A surface that mixes acidic and nonpolar side chains with exposed loop backbone poses a chemical problem: a binder must cover the nonpolar parts while compensating the polar groups for any water it displaces. The target here, a DUF600 family protein from Gammaproteobacteria, presented such a surface to a nanobody. Every structure and binding outcome described below was computed rather than measured.

Target sequence: MRTDQEIYNDIGSVLLSIAPENASKVIMRAELSPENDHCKCEFDYINADTGNTDWFSAGAQANGDLFDFLVELRNYFLDNFKSKEKPFWHGCEVTVDVEALKINIEFKYEN

Starting nanobody: QLQLVESGGGLVQPGGSLRLSCAASGFIFRRHIMAWVRQPHGKGLEYIATIYPIQDSTWYSDSVKGRFTISRDNAKNTLYLQMNSLKPEDTAMYYCAKTRGARRTPEGIEYKGQGTQVTVSS

Residues are numbered sequentially along each chain, without an antibody numbering scheme. Each design carried one substitution and was compared with its parent sequence, the best design up to that point.

## Design 1: I54N

The binder's Ile54 lay against target residues Asn9, Gly12, Leu16 and Leu101. Judged against the parent sequence, I54N conferred no appreciable change in predicted binding. Asparagine only grazed Leu101, so the isoleucine's packing appeared dispensable, although Ile54 was retained.

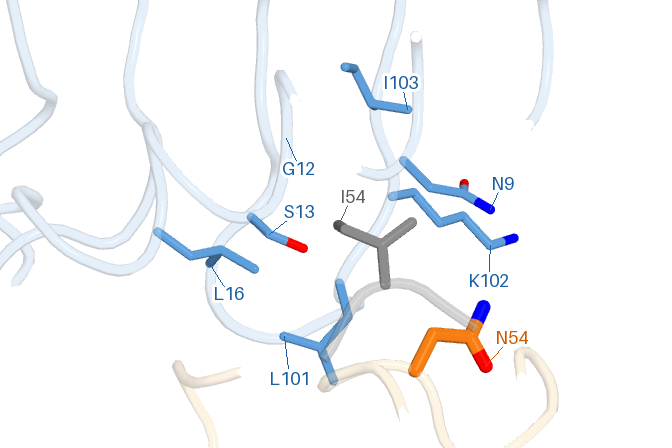
I54N, with the old side chain gray, the new one orange, and target residues including Asn9, Leu16 and Leu101 blue. Here and below, any dashes link polar atoms that lie close in one sampled model; the discussion ignores those that don't recur across predictions.

## Design 2: R103A

The binder's Arg103 formed salt bridges with target Asp65 and Asp68. Under R103A, modelled binding was essentially unaffected. Alanine made no lasting contact, suggesting that these bridges contributed little, as is common for ion pairs exposed to water. The parent sequence was kept.

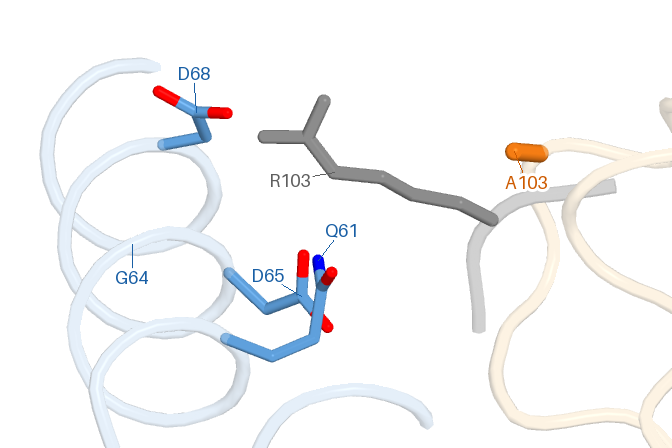
R103A beside target Asp65 and Asp68.

## Design 3: R100Y

The binder's Arg100 rested against target Gln61. R100Y was predicted to leave binding about where it was. Tyrosine touched the same glutamine, apparently a role either side chain could fill, and Arg100 stayed.

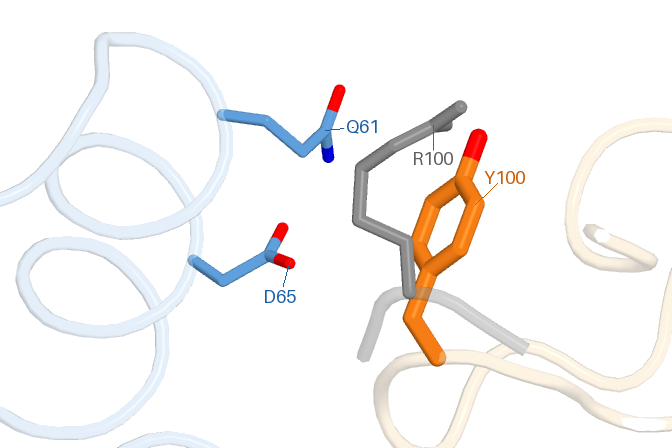
R100Y with target Gln61 and Asp65.

## Design 4: R30W

The binder's Arg30 donated a hydrogen bond to the backbone of target Val98. The prediction flagged R30W as probably looser than the parent sequence. Tryptophan lay against target Val98 and Leu101 without that bond, and its bulky ring system may have suited the loop poorly. It was not adopted.

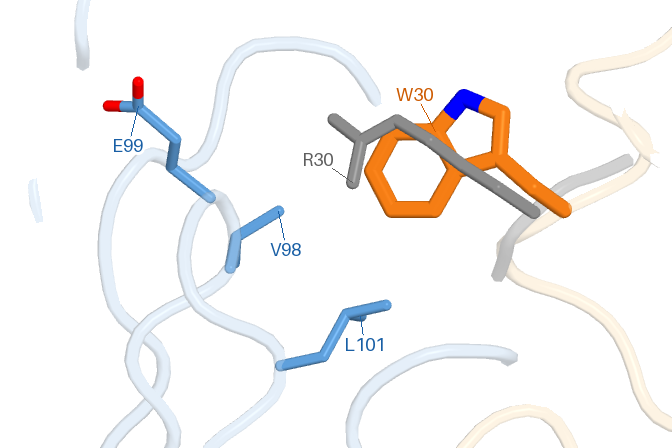
R30W near target Val98, Glu99 and Leu101.

## Design 5: I54T

I54T shortened the binder side chain that covered target Asn9, Gly12, Leu16 and Leu101. Relative to the parent sequence, it conferred no clear change in computed binding. Threonine formed a hydrogen bond to Asn9, perhaps offsetting the lost packing. Ile54 again remained.

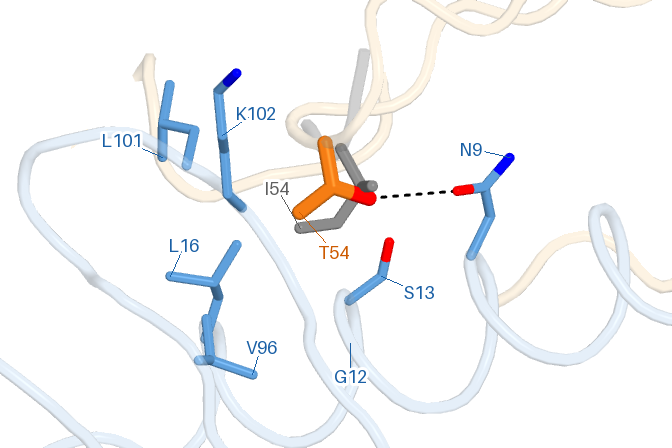
I54T among target Asn9, Gly12, Leu16 and Leu101.

## Design 6: G101A

The binder's Gly101 made only glancing contact with target Asp65. Under G101A, predicted binding was far better. Alanine packed against target Asp10 and Phe69, and the binder's neighboring Arg100 gained a salt bridge to Asp65. The methyl group probably filled a small space and, by restricting a flexible backbone, may also have positioned the arginine. G101A entered the parent sequence.

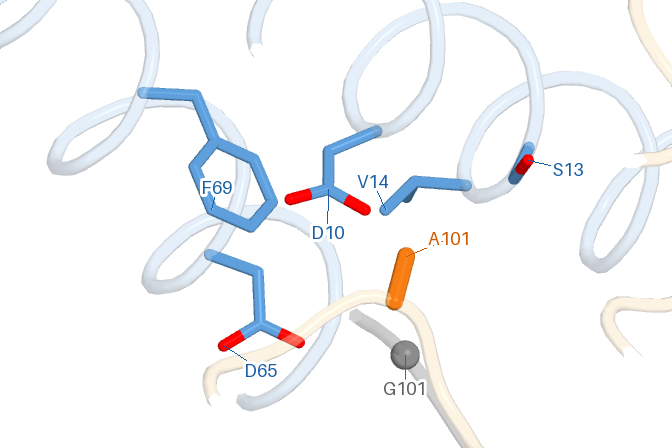
G101A with target Asp10, Asp65 and Phe69.

## Design 7: R100Y with Ala101

The binder's Arg100 now engaged target Asp65 as well as Gln61. Against this parent sequence, R100Y was predicted to give a far poorer binder. Tyrosine kept the Gln61 contact but could not form the salt bridge. The substitution that was neutral in design 3 had become costly, presumably because the charge now had a partner, and Arg100 was kept.

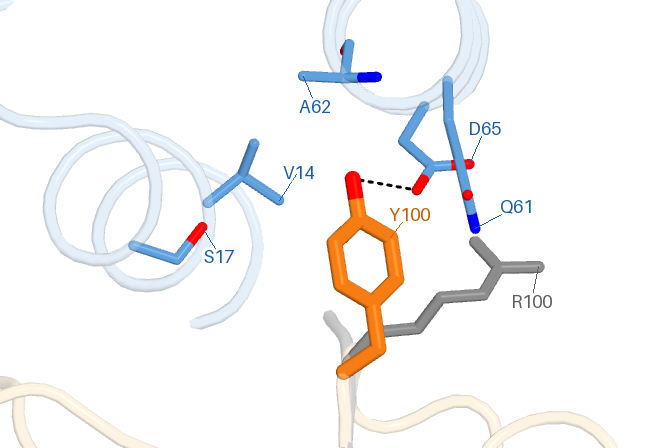
R100Y near target Ser17, Gln61 and Asp65.

## Design 8: R30I

R30I replaced the binder arginine that bonded to the backbone of target Val98. In the prediction, it was probably indistinguishable from the parent sequence, which was retained. Isoleucine leaned on target Leu101 instead. Loss of the hydrogen bond alone therefore seemed unlikely to explain the tryptophan result, although the parent had changed in between.

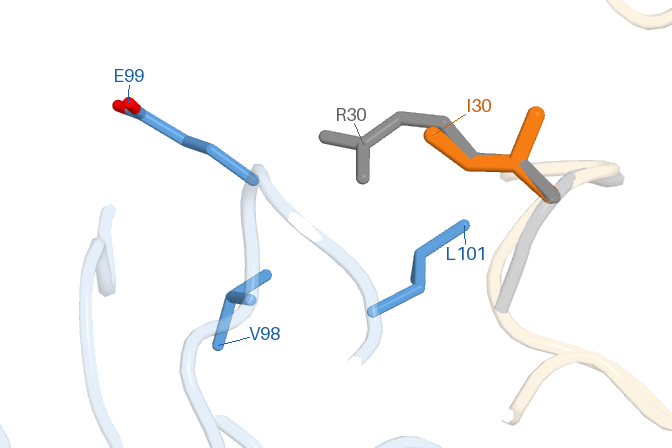
R30I beside target Val98, Glu99 and Leu101.

## Design 9: Y52N

The binder's Tyr52 touched target Asn9 and hydrogen-bonded to Asp10. Judged against the parent sequence, Y52N conferred improved predicted binding. Asparagine preserved both interactions and added a hydrogen bond to the Asn9 backbone, while the binder's Arg30 gained one to the backbone of target Glu99. The compact amide probably matched this helix more closely than the long phenol did. Y52N was carried forward.

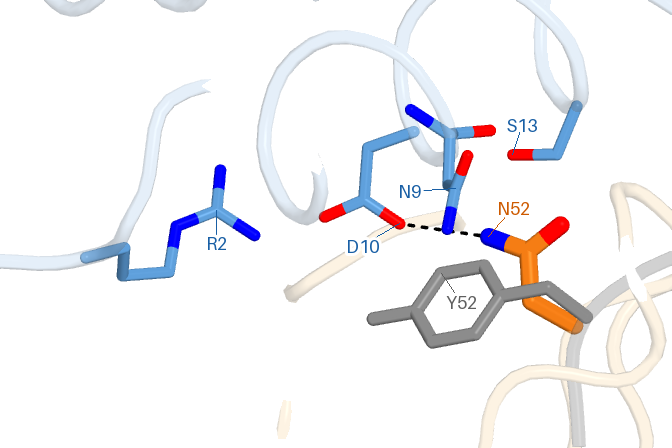
Y52N with target Asn9, Asp10 and Ser13.

## Design 10: R30Y

The binder's Arg30 now bonded to the target backbone at Val98 and Glu99 and touched Leu101. Under R30Y, computed binding was about the same. Tyrosine lay against Val98 and Leu101, suggesting that nonpolar contact could stand in for the hydrogen bonds. Arg30 stayed.

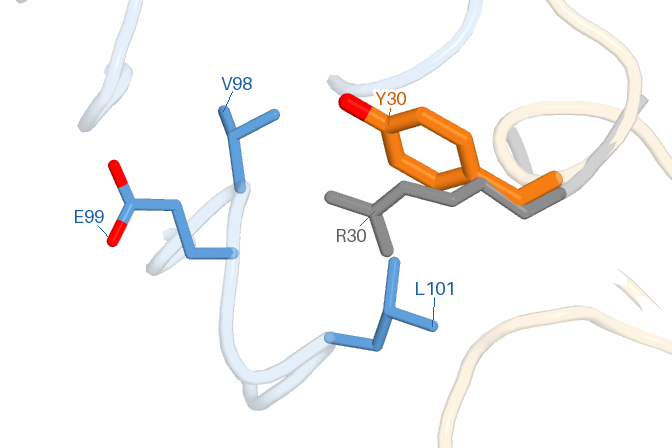
R30Y near target Val98, Glu99 and Leu101.

## Design 11: R31I

The binder's Arg31 touched target Leu16 and hydrogen-bonded to the backbone of Ala19, Pro20 and Glu21. R31I was predicted to make the nanobody a poorer binder and was set aside. Only the Leu16 contact survived. A guanidinium group can donate to several backbone carbonyls at once, whereas a hydrocarbon cannot, which likely explained the loss.

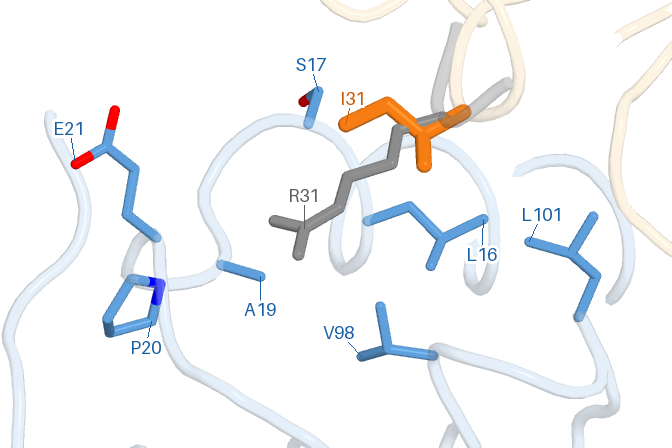
R31I with target Leu16, Ala19, Pro20 and Glu21.

## Design 12: R100N

The binder's Arg100 packed against and hydrogen-bonded to target Gln61 while pairing with Asp65. Modelling flagged R100N as probably looser than the parent sequence. Asparagine merely brushed target Ser17, and the binder's Arg31 and Ala101 also lost contacts. A short, neutral side chain apparently could not hold this part of the interface in place, and it was not kept.

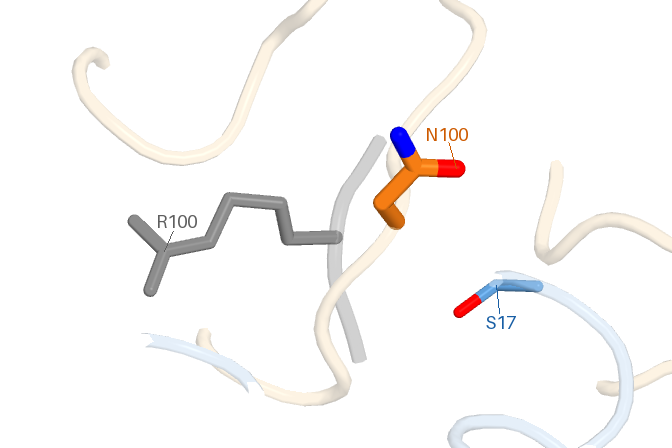
R100N near target Ser17, with the old binder laid onto the new pose.

## Design 13: R100Y with Asn52 and Ala101

R100Y again replaced the binder arginine that engaged target Gln61 and Asp65. Compared with the parent sequence, it conferred diminished predicted binding. Tyrosine reached Gln61 but made neither the hydrogen bond nor the salt bridge, and the binder's Ala101 and Ala102 lost contact with target Phe69. Size without charge seemed insufficient, and Arg100 remained.

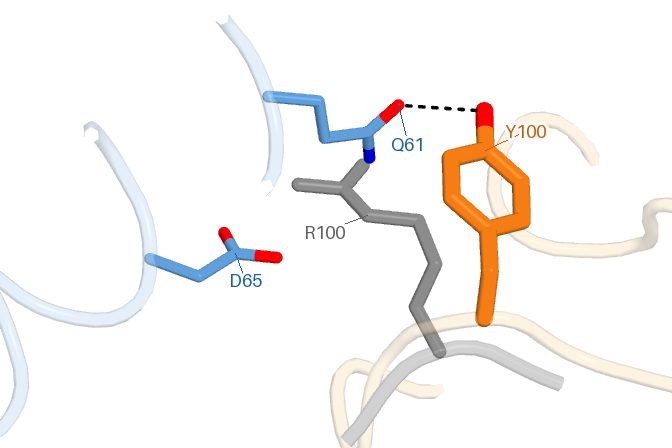
R100Y beside target Gln61 and Asp65.

## Design 14: Q55S

The binder's Gln55 hydrogen-bonded to target Gln5. Under Q55S, predicted binding was largely unaffected. Serine only skimmed target Asn9 and Leu101, so the lost bond had probably contributed little. The parent sequence stood.

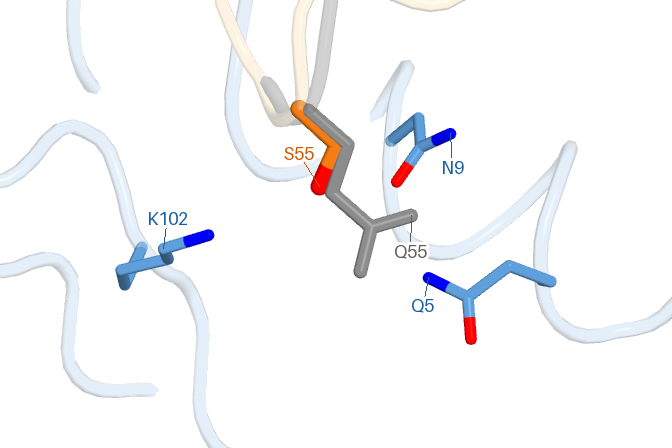
Q55S with target Gln5, Asn9 and Lys102.

## Design 15: R31L

R31L removed the binder arginine that touched target Leu16 and bonded to the backbone from Ala19 to Glu21. It was predicted to yield a poorer binder than the parent sequence. Leucine found target Val98 but, like isoleucine, offered the loop no hydrogen bonds, the likely cause of both results. Arg31 was retained.

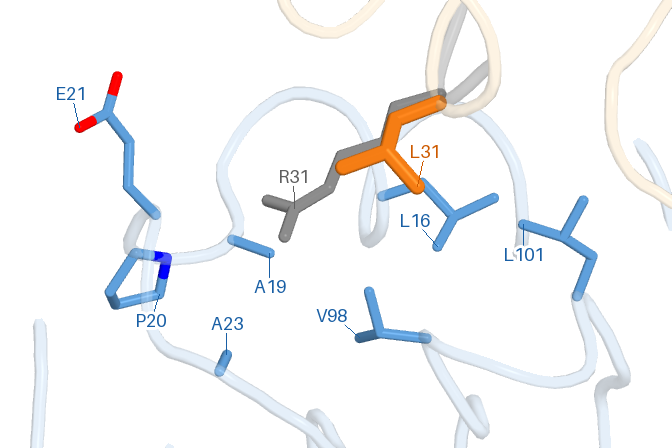
R31L near target Ala19, Pro20, Glu21 and Val98.

## Design 16: A102G

The binder's Ala102 sat against target Asp10 and Phe69. The prediction marked A102G as probably tighter than the parent sequence. Glycine gave up that packing and hydrogen-bonded through its backbone to Asp10, while the binder's Arg31 gained contact with target Glu21. Removing the methyl group may have let the main chain approach the carboxylate. A102G was carried forward.

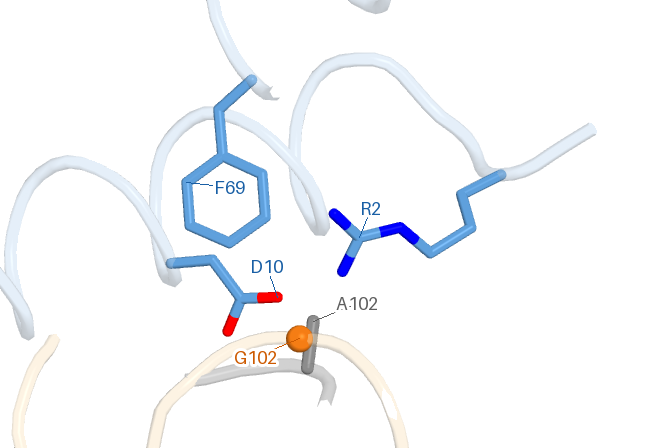
A102G with target Arg2, Asp10 and Phe69.

## Design 17: A101F

The binder's Ala101 fitted against target Asp10 and Phe69. Judged against the parent sequence, A101F conferred weaker predicted binding. Phenylalanine touched Phe69 but lost Asp10, and the binder's Pro53 no longer packed against target Ser13. A space that accepted a methyl group was probably too small for a ring, and Ala101 stayed.

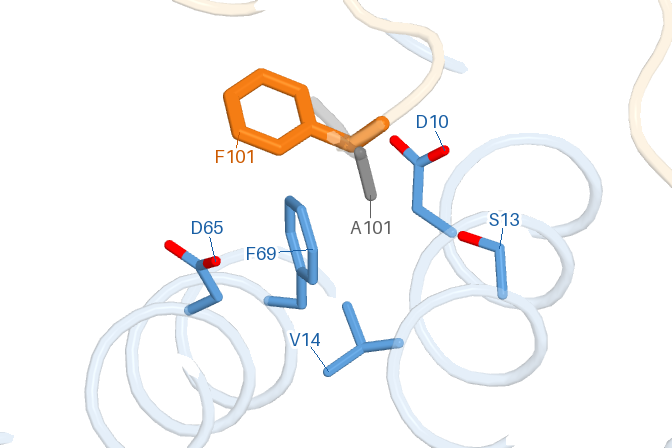
A101F among target Asp10, Ser13 and Phe69.

## The resulting sequence and its interface

The best design overall was design 16, which combined Y52N, G101A and A102G. It was predicted to bind far better than the starting nanobody, and its interface was modelled with confidence.

Final nanobody: QLQLVESGGGLVQPGGSLRLSCAASGFIFRRHIMAWVRQPHGKGLEYIATINPIQDSTWYSDSVKGRFTISRDNAKNTLYLQMNSLKPEDTAMYYCAKTRAGRRTPEGIEYKGQGTQVTVSS

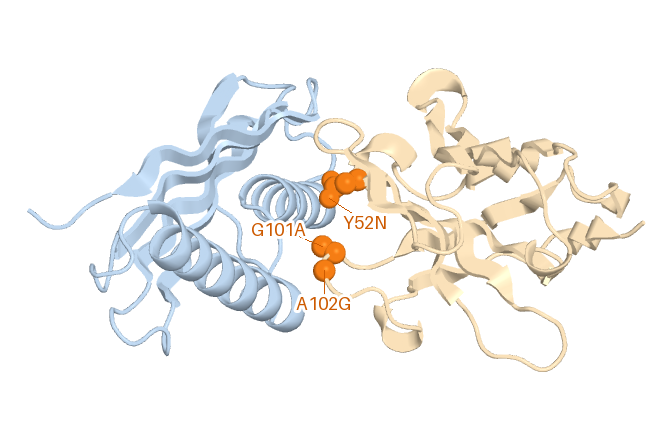
The final complex, with the target pale blue, the binder pale orange, and the side chains that differ from the start as orange spheres.

The predictions favored arginine at two binder positions: Arg31, to donate hydrogen bonds to the target backbone from Ala19 to Glu21, and Arg100, to reach target Gln61 and pair with Asp65. The preference for Arg100 appeared only once Ala101 was present. Around target Asn9, Asp10 and Phe69, they favored small binder residues: an amide at 52, a methyl group at 101 and glycine at 102.

Other binder positions were more permissive. Position 30 accepted isoleucine or tyrosine, 54 accepted asparagine or threonine, 55 accepted serine and 103 accepted alanine, each tested singly. The predictions weighed against tryptophan at 30, aliphatic residues at 31, neutral replacements at 100 once its salt bridge had formed, and either glycine or a bulky ring at 101.